# A nanobody against Klebsiella pneumoniae YncE: design review

The nanobody covered a patch of β-strands and adjoining loops on a YncE family protein from Klebsiella pneumoniae. Aromatic and aliphatic side chains made up much of this surface, alongside several polar and charged ones.

Target sequence: YHLRFSPDMKWLVTAANRLNHVDFYRWDGKDLTLAKRVSTGKTPSHLWIDSQSRTVYSTMQDSDELVAVDMATQQIKWRIKTGPMPA

Starting nanobody: QVQLVESGGGLVQAGGSLRLSCAASGIISSIINMGWYRQAPGKERELVAGILLDIGYTYYADSVKGRFTISRDNAKNTVYLQMNSLKPEDTAVYYCAAEDESNVEKNYWGQGTQVTVSS

In silico complex, binder last:
Amino acid sequence: YHLRFSPDMKWLVTAANRLNHVDFYRWDGKDLTLAKRVSTGKTPSHLWIDSQSRTVYSTMQDSDELVAVDMATQQIKWRIKTGPMPA
Amino acid sequence: QVQLVESGGGLVQAGGSLRLSCAASGIISSIINMGWYRQAPGKERELVAGILLDIGYTYYADSVKGRFTISRDNAKNTVYLQMNSLKPEDTAVYYCAAEDESNVEKNYWGQGTQVTVSS
Repeated sequence: YHLRFSPDMKWLVTAANRLNHVDFYRWDGKDLTLAKRVSTGKTPSHLWIDSQSRTVYSTMQDSDELVAVDMATQQIKWRIKTGPMPA
Repeated sequence: QVQLVESGGGLVQAGGSLRLSCAASGIISSIINMGWYRQAPGKERELVAGILLDIGYTYYADSVKGRFTISRDNAKNTVYLQMNSLKPEDTAVYYCAAEDESNVEKNYWGQGTQVTVSS
């Protein structure tokens, strides 16, 4: 699984690849509190957060997708196919 | 409202290299990715490579990993596909594609450029 703090240091985001979700933990400088569990696709693996702390990206290894999650709403914005597939 | 124009296709011997270009124009502010698909005669169109424009994340079909490289010019709204170690199996029409944030299931497509790899 993978972990990443948002650049603004307000959030820790985790990818639990065997559980098919991405979790948002609020960071207050001392403690982490689970705020949201976002169901994604199969096997979230890598995480990125844009430099403005607006969007979380995660790859779905078992469904060949990349999923974008909005940082403010903590809802999926979109998903795209990233693997080889027939049209 | 998005136009994609490919260039750089041609005939090349096996083991050779080609560089494809795709210039995007029009209303491009909501385009989330750009990439390349290909279609060989009698086959379905398949993803070759793509790049997520926000963070520069690149992804590739297994058949081209280590041989092809997608890149972008930050200033020109242009993506490139460097194709090295070309094989006859790479012969296809190569299409530039882009997806809009508002409708990710609807690609914009270029007209395609032929790549032919002779043995």

All structures and changes in binding were computed, not measured. Residues are numbered sequentially along each chain, without an antibody numbering scheme.

Initially, the binder's CDR2 lay across target Trp48, Tyr57 and Leu66, while all three CDRs met target Trp78. Both chains had a tyrosine at position 57. Each round modified the running best, beginning with the starting design.

## Round 1: Ile32→Ala, Ile55→Asn, Tyr57→Ala, Glu101→Asp

These substitutions ranked far worse than the starting design. Binder Ile32 and Glu101 had touched target Trp78, while binder Ile55 and Tyr57 had covered target Trp48. The variant could not be placed reliably, perhaps because smaller or more polar side chains left both tryptophans exposed.

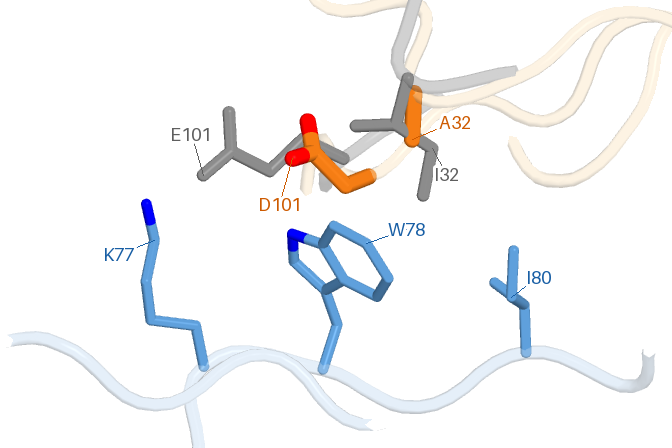
Glu101→Asp and Ile32→Ala overlaid on the earlier pose near target Lys77, Trp78 and Ile80, with old side chains gray, new ones orange and target residues blue. The close-ups each come from a single predicted structure, whose polar contacts are dashed; the text counts only contacts that most of the models share.

## Round 2: Ile32→Leu, Tyr57→Arg, Glu99→Ile, Val104→Ile

This combination came out far behind in the prediction, with no dependable binding arrangement. Binder Tyr57 had rested against target Trp48, Thr59 and Leu66, a largely nonpolar setting that may not suit arginine. Reshaping binder residues 32 and 104, both against target Trp78, could also have contributed.

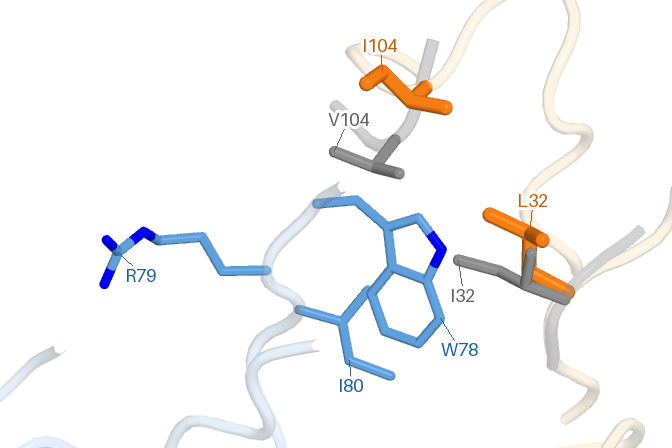
Val104→Ile and Ile32→Leu overlaid on the earlier pose near target Trp78, Arg79 and Ile80.

## Round 3: Asn33→Tyr, Ile55→Phe

The pair ranked far worse. In CDR1, Asn33 had contacted target Ile80; in CDR2, Ile55 had contacted target Trp48 and Tyr57. The new rings may have been too bulky, though the variant's position was too uncertain to show this.

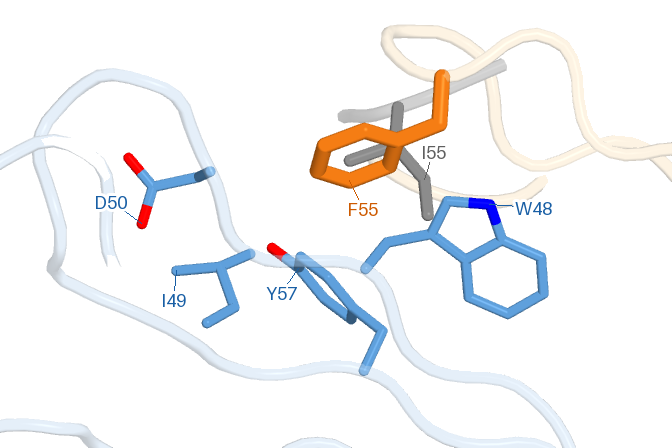
Ile55→Phe near target Trp48 and Tyr57.

## Round 4: Leu52→Ser, Glu101→Gln

The prediction put this variant far behind and left its placement unresolved. Serine removed much of the CDR2 side chain that had spanned target Tyr57, Leu66 and Trp78. Glutamine removed the charge behind CDR3's salt bridge to target Lys77. Either loss could have mattered.

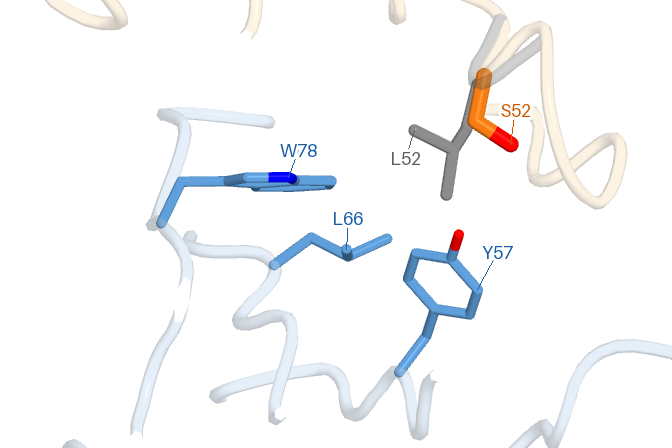
Leu52→Ser overlaid on the earlier pose near target Tyr57, Leu66 and Trp78.

## Round 5: Asp54→Leu, Ile55→Leu, Tyr59→Phe, Glu101→Tyr

Together, these ranked far worse, and no trustworthy complex emerged. The new side chains could supply neither binder Asp54's hydrogen bond to target Tyr57 nor the salt bridge to target Lys77. Binder Tyr59, beside target Thr82, also lost its hydroxyl. Added hydrophobicity apparently did not compensate.

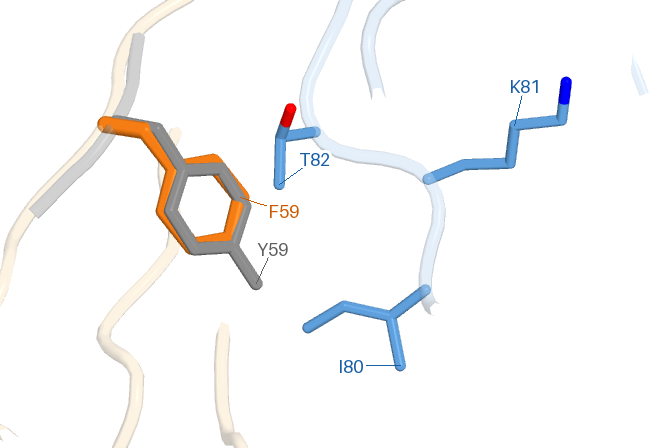
Tyr59→Phe overlaid on the earlier pose near target Ile80, Lys81 and Thr82.

## Round 6: Leu52→Arg, Glu99→Gly

This pair fell far behind in the prediction, without a settled orientation. Binder Glu99 had only grazed target Ile80, so the likelier cause was arginine's long, charged side chain in binder Leu52's hydrophobic site, although neither substitution was isolated.

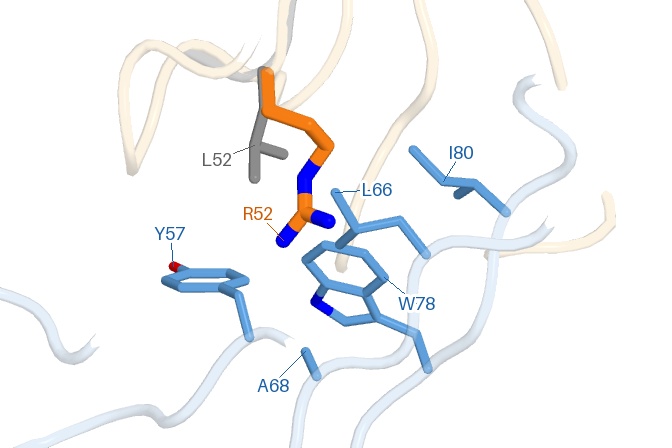
Leu52→Arg overlaid on the earlier pose near target Tyr57, Leu66 and Trp78.

## Round 7: Ile32→Val

Ile32→Val ranked worse than the running best. The shorter CDR1 side chain still lay against target Trp78, so no lost partner explained the decline. With one carbon fewer, valine may have covered the ring less closely.

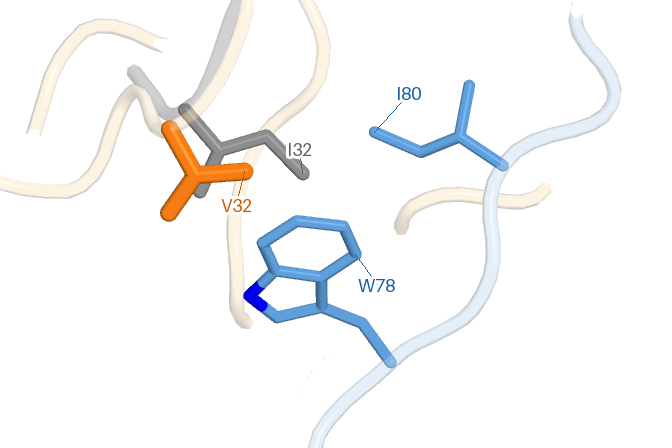
Ile32→Val near target Trp78 and Ile80.

## Round 8: Asn33→Leu, Leu52→Tyr, Asp54→Met, Ile55→Phe

The resulting design ranked far worse and could not be positioned with confidence. Larger rings at binder positions 52 and 55 may have crowded target Tyr57, which both original residues had touched. Methionine also lacked the carboxylate that had hydrogen-bonded to it.

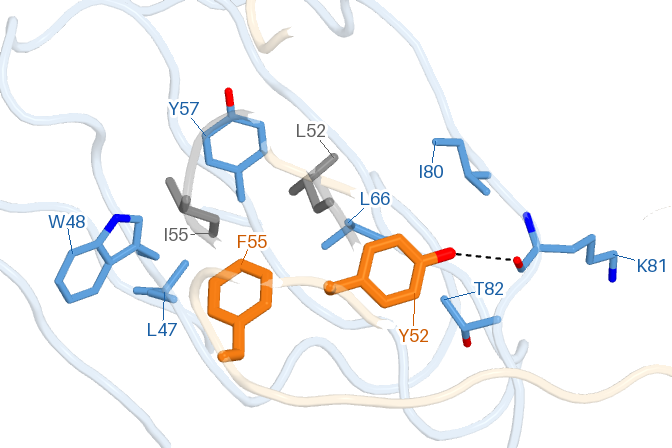
Leu52→Tyr and Ile55→Phe near target Trp48, Tyr57, Leu66 and Ile80.

## Round 9: Asp54→Gly, Tyr57→Gly

The double glycine variant came out far behind in the prediction, its contacts uncertain. It lacked the side chains that had hydrogen-bonded to target Tyr57 and covered target Trp48, Thr59 and Leu66. Glycine may also have loosened CDR2.

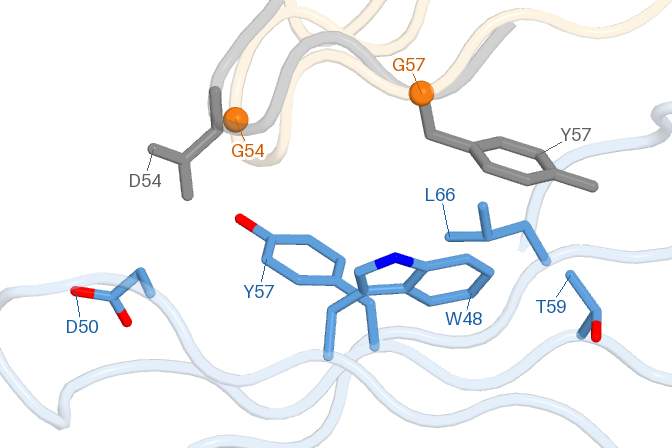
Tyr57→Gly and Asp54→Gly overlaid on the earlier pose near target Trp48, Asp50, Tyr57, Thr59 and Leu66.

## Round 10: Tyr57→Phe, Glu101→Ile

These substitutions ranked far worse, with no reliable geometry. Phenylalanine kept the ring at binder position 57 but dropped its hydroxyl, while isoleucine could not form a salt bridge with target Lys77. The lost charge was a plausible cause, though the hydroxyl may have mattered too.

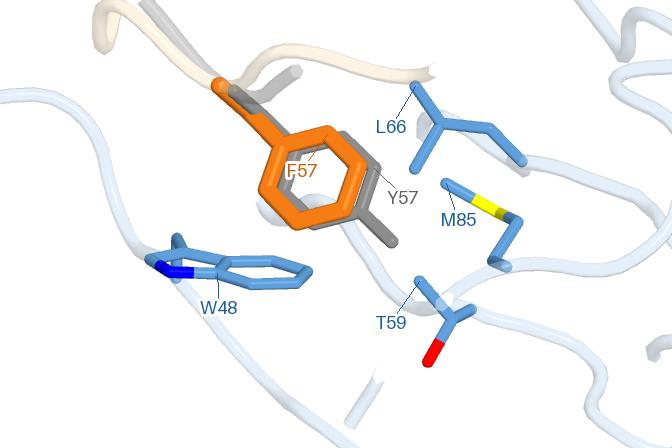
Binder Tyr57→Phe near target Trp48, Thr59 and Leu66.

## Round 11: Leu52→Phe, Glu101→Leu

In the prediction, this pair finished far behind and found no convincing fit. Leucine again removed the charge facing target Lys77, and a rigid phenyl ring may have sat poorly among target Tyr57, Leu66 and Trp78.

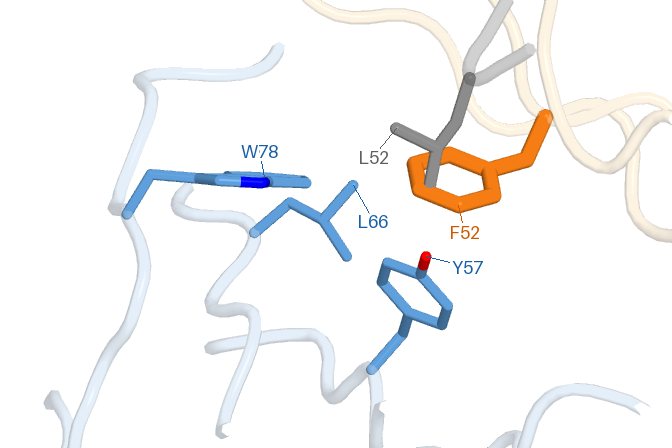
Leu52→Phe near target Tyr57, Leu66 and Trp78.

## Round 12: Leu52→Pro, Asp54→Phe

This variant ranked about level with the running best and was not kept. Binder Pro52 retained only target Leu66, and Phe54 merely brushed target Tyr57, without the hydrogen bond. Binder Ile55 replaced binder Tyr57 against target Leu66, and framework Leu47 lost target Thr82.

The thinner contacts did not explain the tie. A stiffer loop, or relief of repulsion between binder Asp54 and target Asp50, may have compensated.

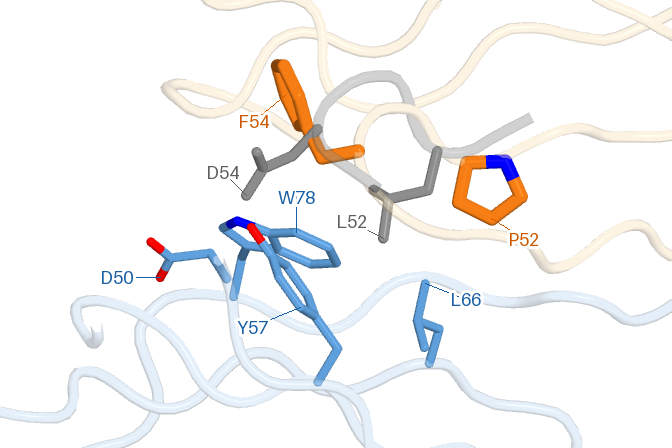
Leu52→Pro and Asp54→Phe near target Asp50, Tyr57, Leu66 and Trp78.

## Round 13: Leu52→Arg, Asp54→Ser, Ile55→Tyr, Glu101→Asp

The set ranked far worse, and its placement was doubtful. As in round 6, arginine brought charge to a hydrophobic site. Aspartate kept the binder's negative charge at position 101 but may have been too short to reach target Lys77.

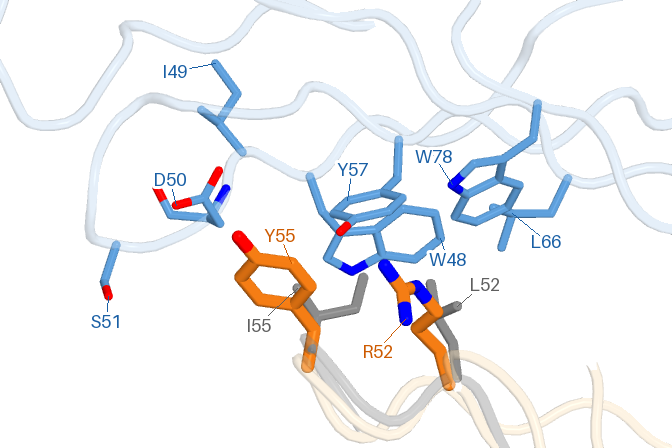
Leu52→Arg and Ile55→Tyr overlaid on the earlier pose near target Trp48, Tyr57, Leu66 and Trp78.

## Round 14: Glu99→Gln

Glu99→Gln ranked better and replaced the starting design as the running best. Where glutamate had only skimmed target Ile80, the CDR3 glutamine settled against it, although binder Tyr57 lost contact with target Leu66. A neutral amide is easier to remove from water than a carboxylate, which probably suited this nonpolar neighbor.

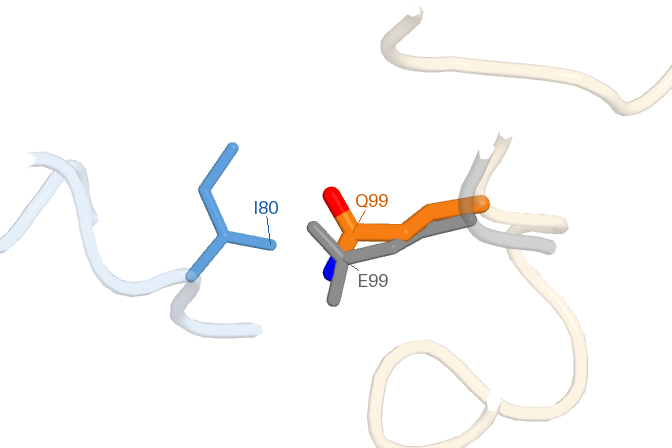
Glu99→Gln near target Ile80.

## Round 15: Ile32→Val, Asn107→Pro

This pair came out ahead of the Gln99 design in the prediction, and both substitutions were kept. Binder Val32 stayed against target Trp78. In CDR3, Asn107 had lightly touched target Ala87, whereas proline made no lasting contact, so the contacts did not explain the gain.

Since Val32 alone had ranked worse in round 7, proline may have helped by restraining CDR3. Alternatively, valine may have fitted differently once Gln99 was present.

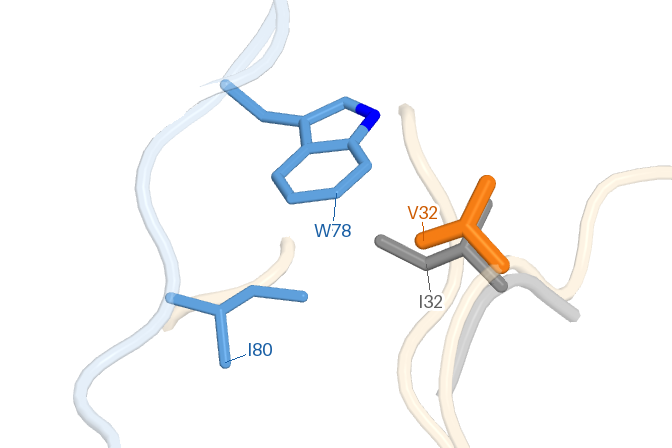
Ile32→Val near target Trp78 and Ile80.

## Round 16: Leu52→Met, Asp54→Tyr

These substitutions ranked worse and were dropped. Binder Met52 kept leucine's partners, and framework Leu47 gained contact with target Gly83, but binder Tyr54 scarcely reached target Tyr57 and lost the hydrogen bond. Round 12 had absorbed that loss, so its cost may depend on the neighboring residues, or methionine's flexibility may have been unfavorable.

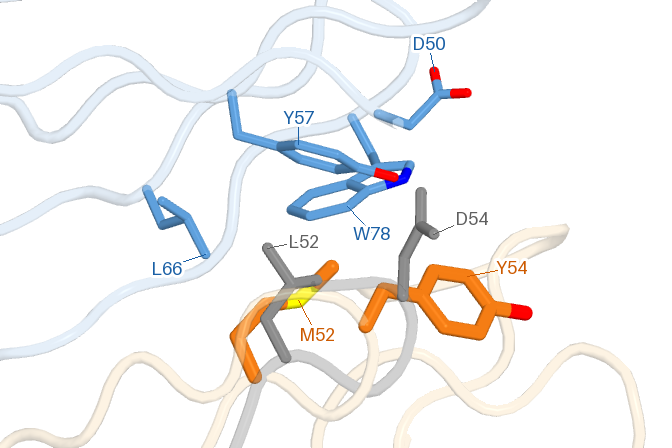
Leu52→Met and Asp54→Tyr near target Asp50, Tyr57, Leu66 and Trp78.

## Round 17: Ile28→Thr, Asn33→Ala, Leu52→Ile, Gly56→Ser

The prediction put this combination ahead, making it the running best. Binder Ile52 retained target Tyr57, Leu66 and Trp78 and also reached Ile80, which the shortened binder residue 33 now only grazed. Binder Tyr57 regained target Leu66. Binder positions 28 and 56 had no persistent target contact before or after.

Alanine may have made room for isoleucine's different branching, but no substitution here was tested alone.

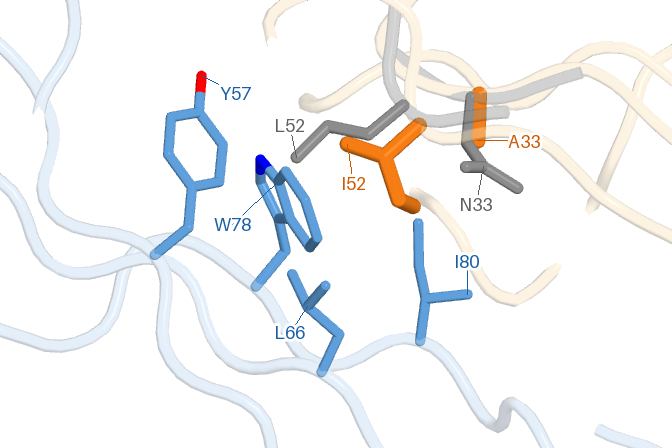
Leu52→Ile and Asn33→Ala near target Tyr57, Leu66, Trp78 and Ile80.

## The final design

The round 17 design was the overall best, carrying Ile28→Thr, Ile32→Val, Asn33→Ala, Leu52→Ile, Gly56→Ser, Glu99→Gln and Asn107→Pro. It ranked far better than the start, with moderate confidence in its predicted interface.

Final nanobody: QVQLVESGGGLVQAGGSLRLSCAASGITSSIVAMGWYRQAPGKERELVAGIILDISYTYYADSVKGRFTISRDNAKNTVYLQMNSLKPEDTAVYYCAAQDESNVEKPYWGQGTQVTVSS

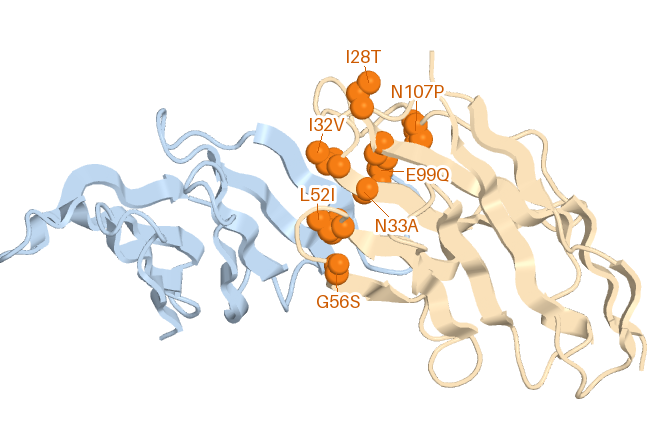
The final complex, with the target pale blue, the binder pale orange and the substituted side chains as orange spheres.

## What this target wants from a binder

The predictions favored compact hydrophobic side chains over the target's strands: binder Ile52 among target Tyr57, Leu66, Trp78 and Ile80, binder Val32 and Val104 on target Trp78, and binder Ile55 on target Trp48 and Tyr57. Beside target Ile80, they preferred neutral glutamine to glutamate at binder position 99, the only gain traced to a single substitution.

Every improved design kept binder Tyr57 against target Trp48, Tyr59 against target Thr82, Asp54 hydrogen-bonded to target Tyr57, and Glu101 paired with target Lys77. Asp54 appeared replaceable in one context. All variants altering binder positions 55, 57 or 101 ranked far worse, though always alongside other substitutions.

With the same caveat, the predictions disfavored arginine, serine or aromatic rings at binder position 52, and stripping CDR2 of its contacting side chains.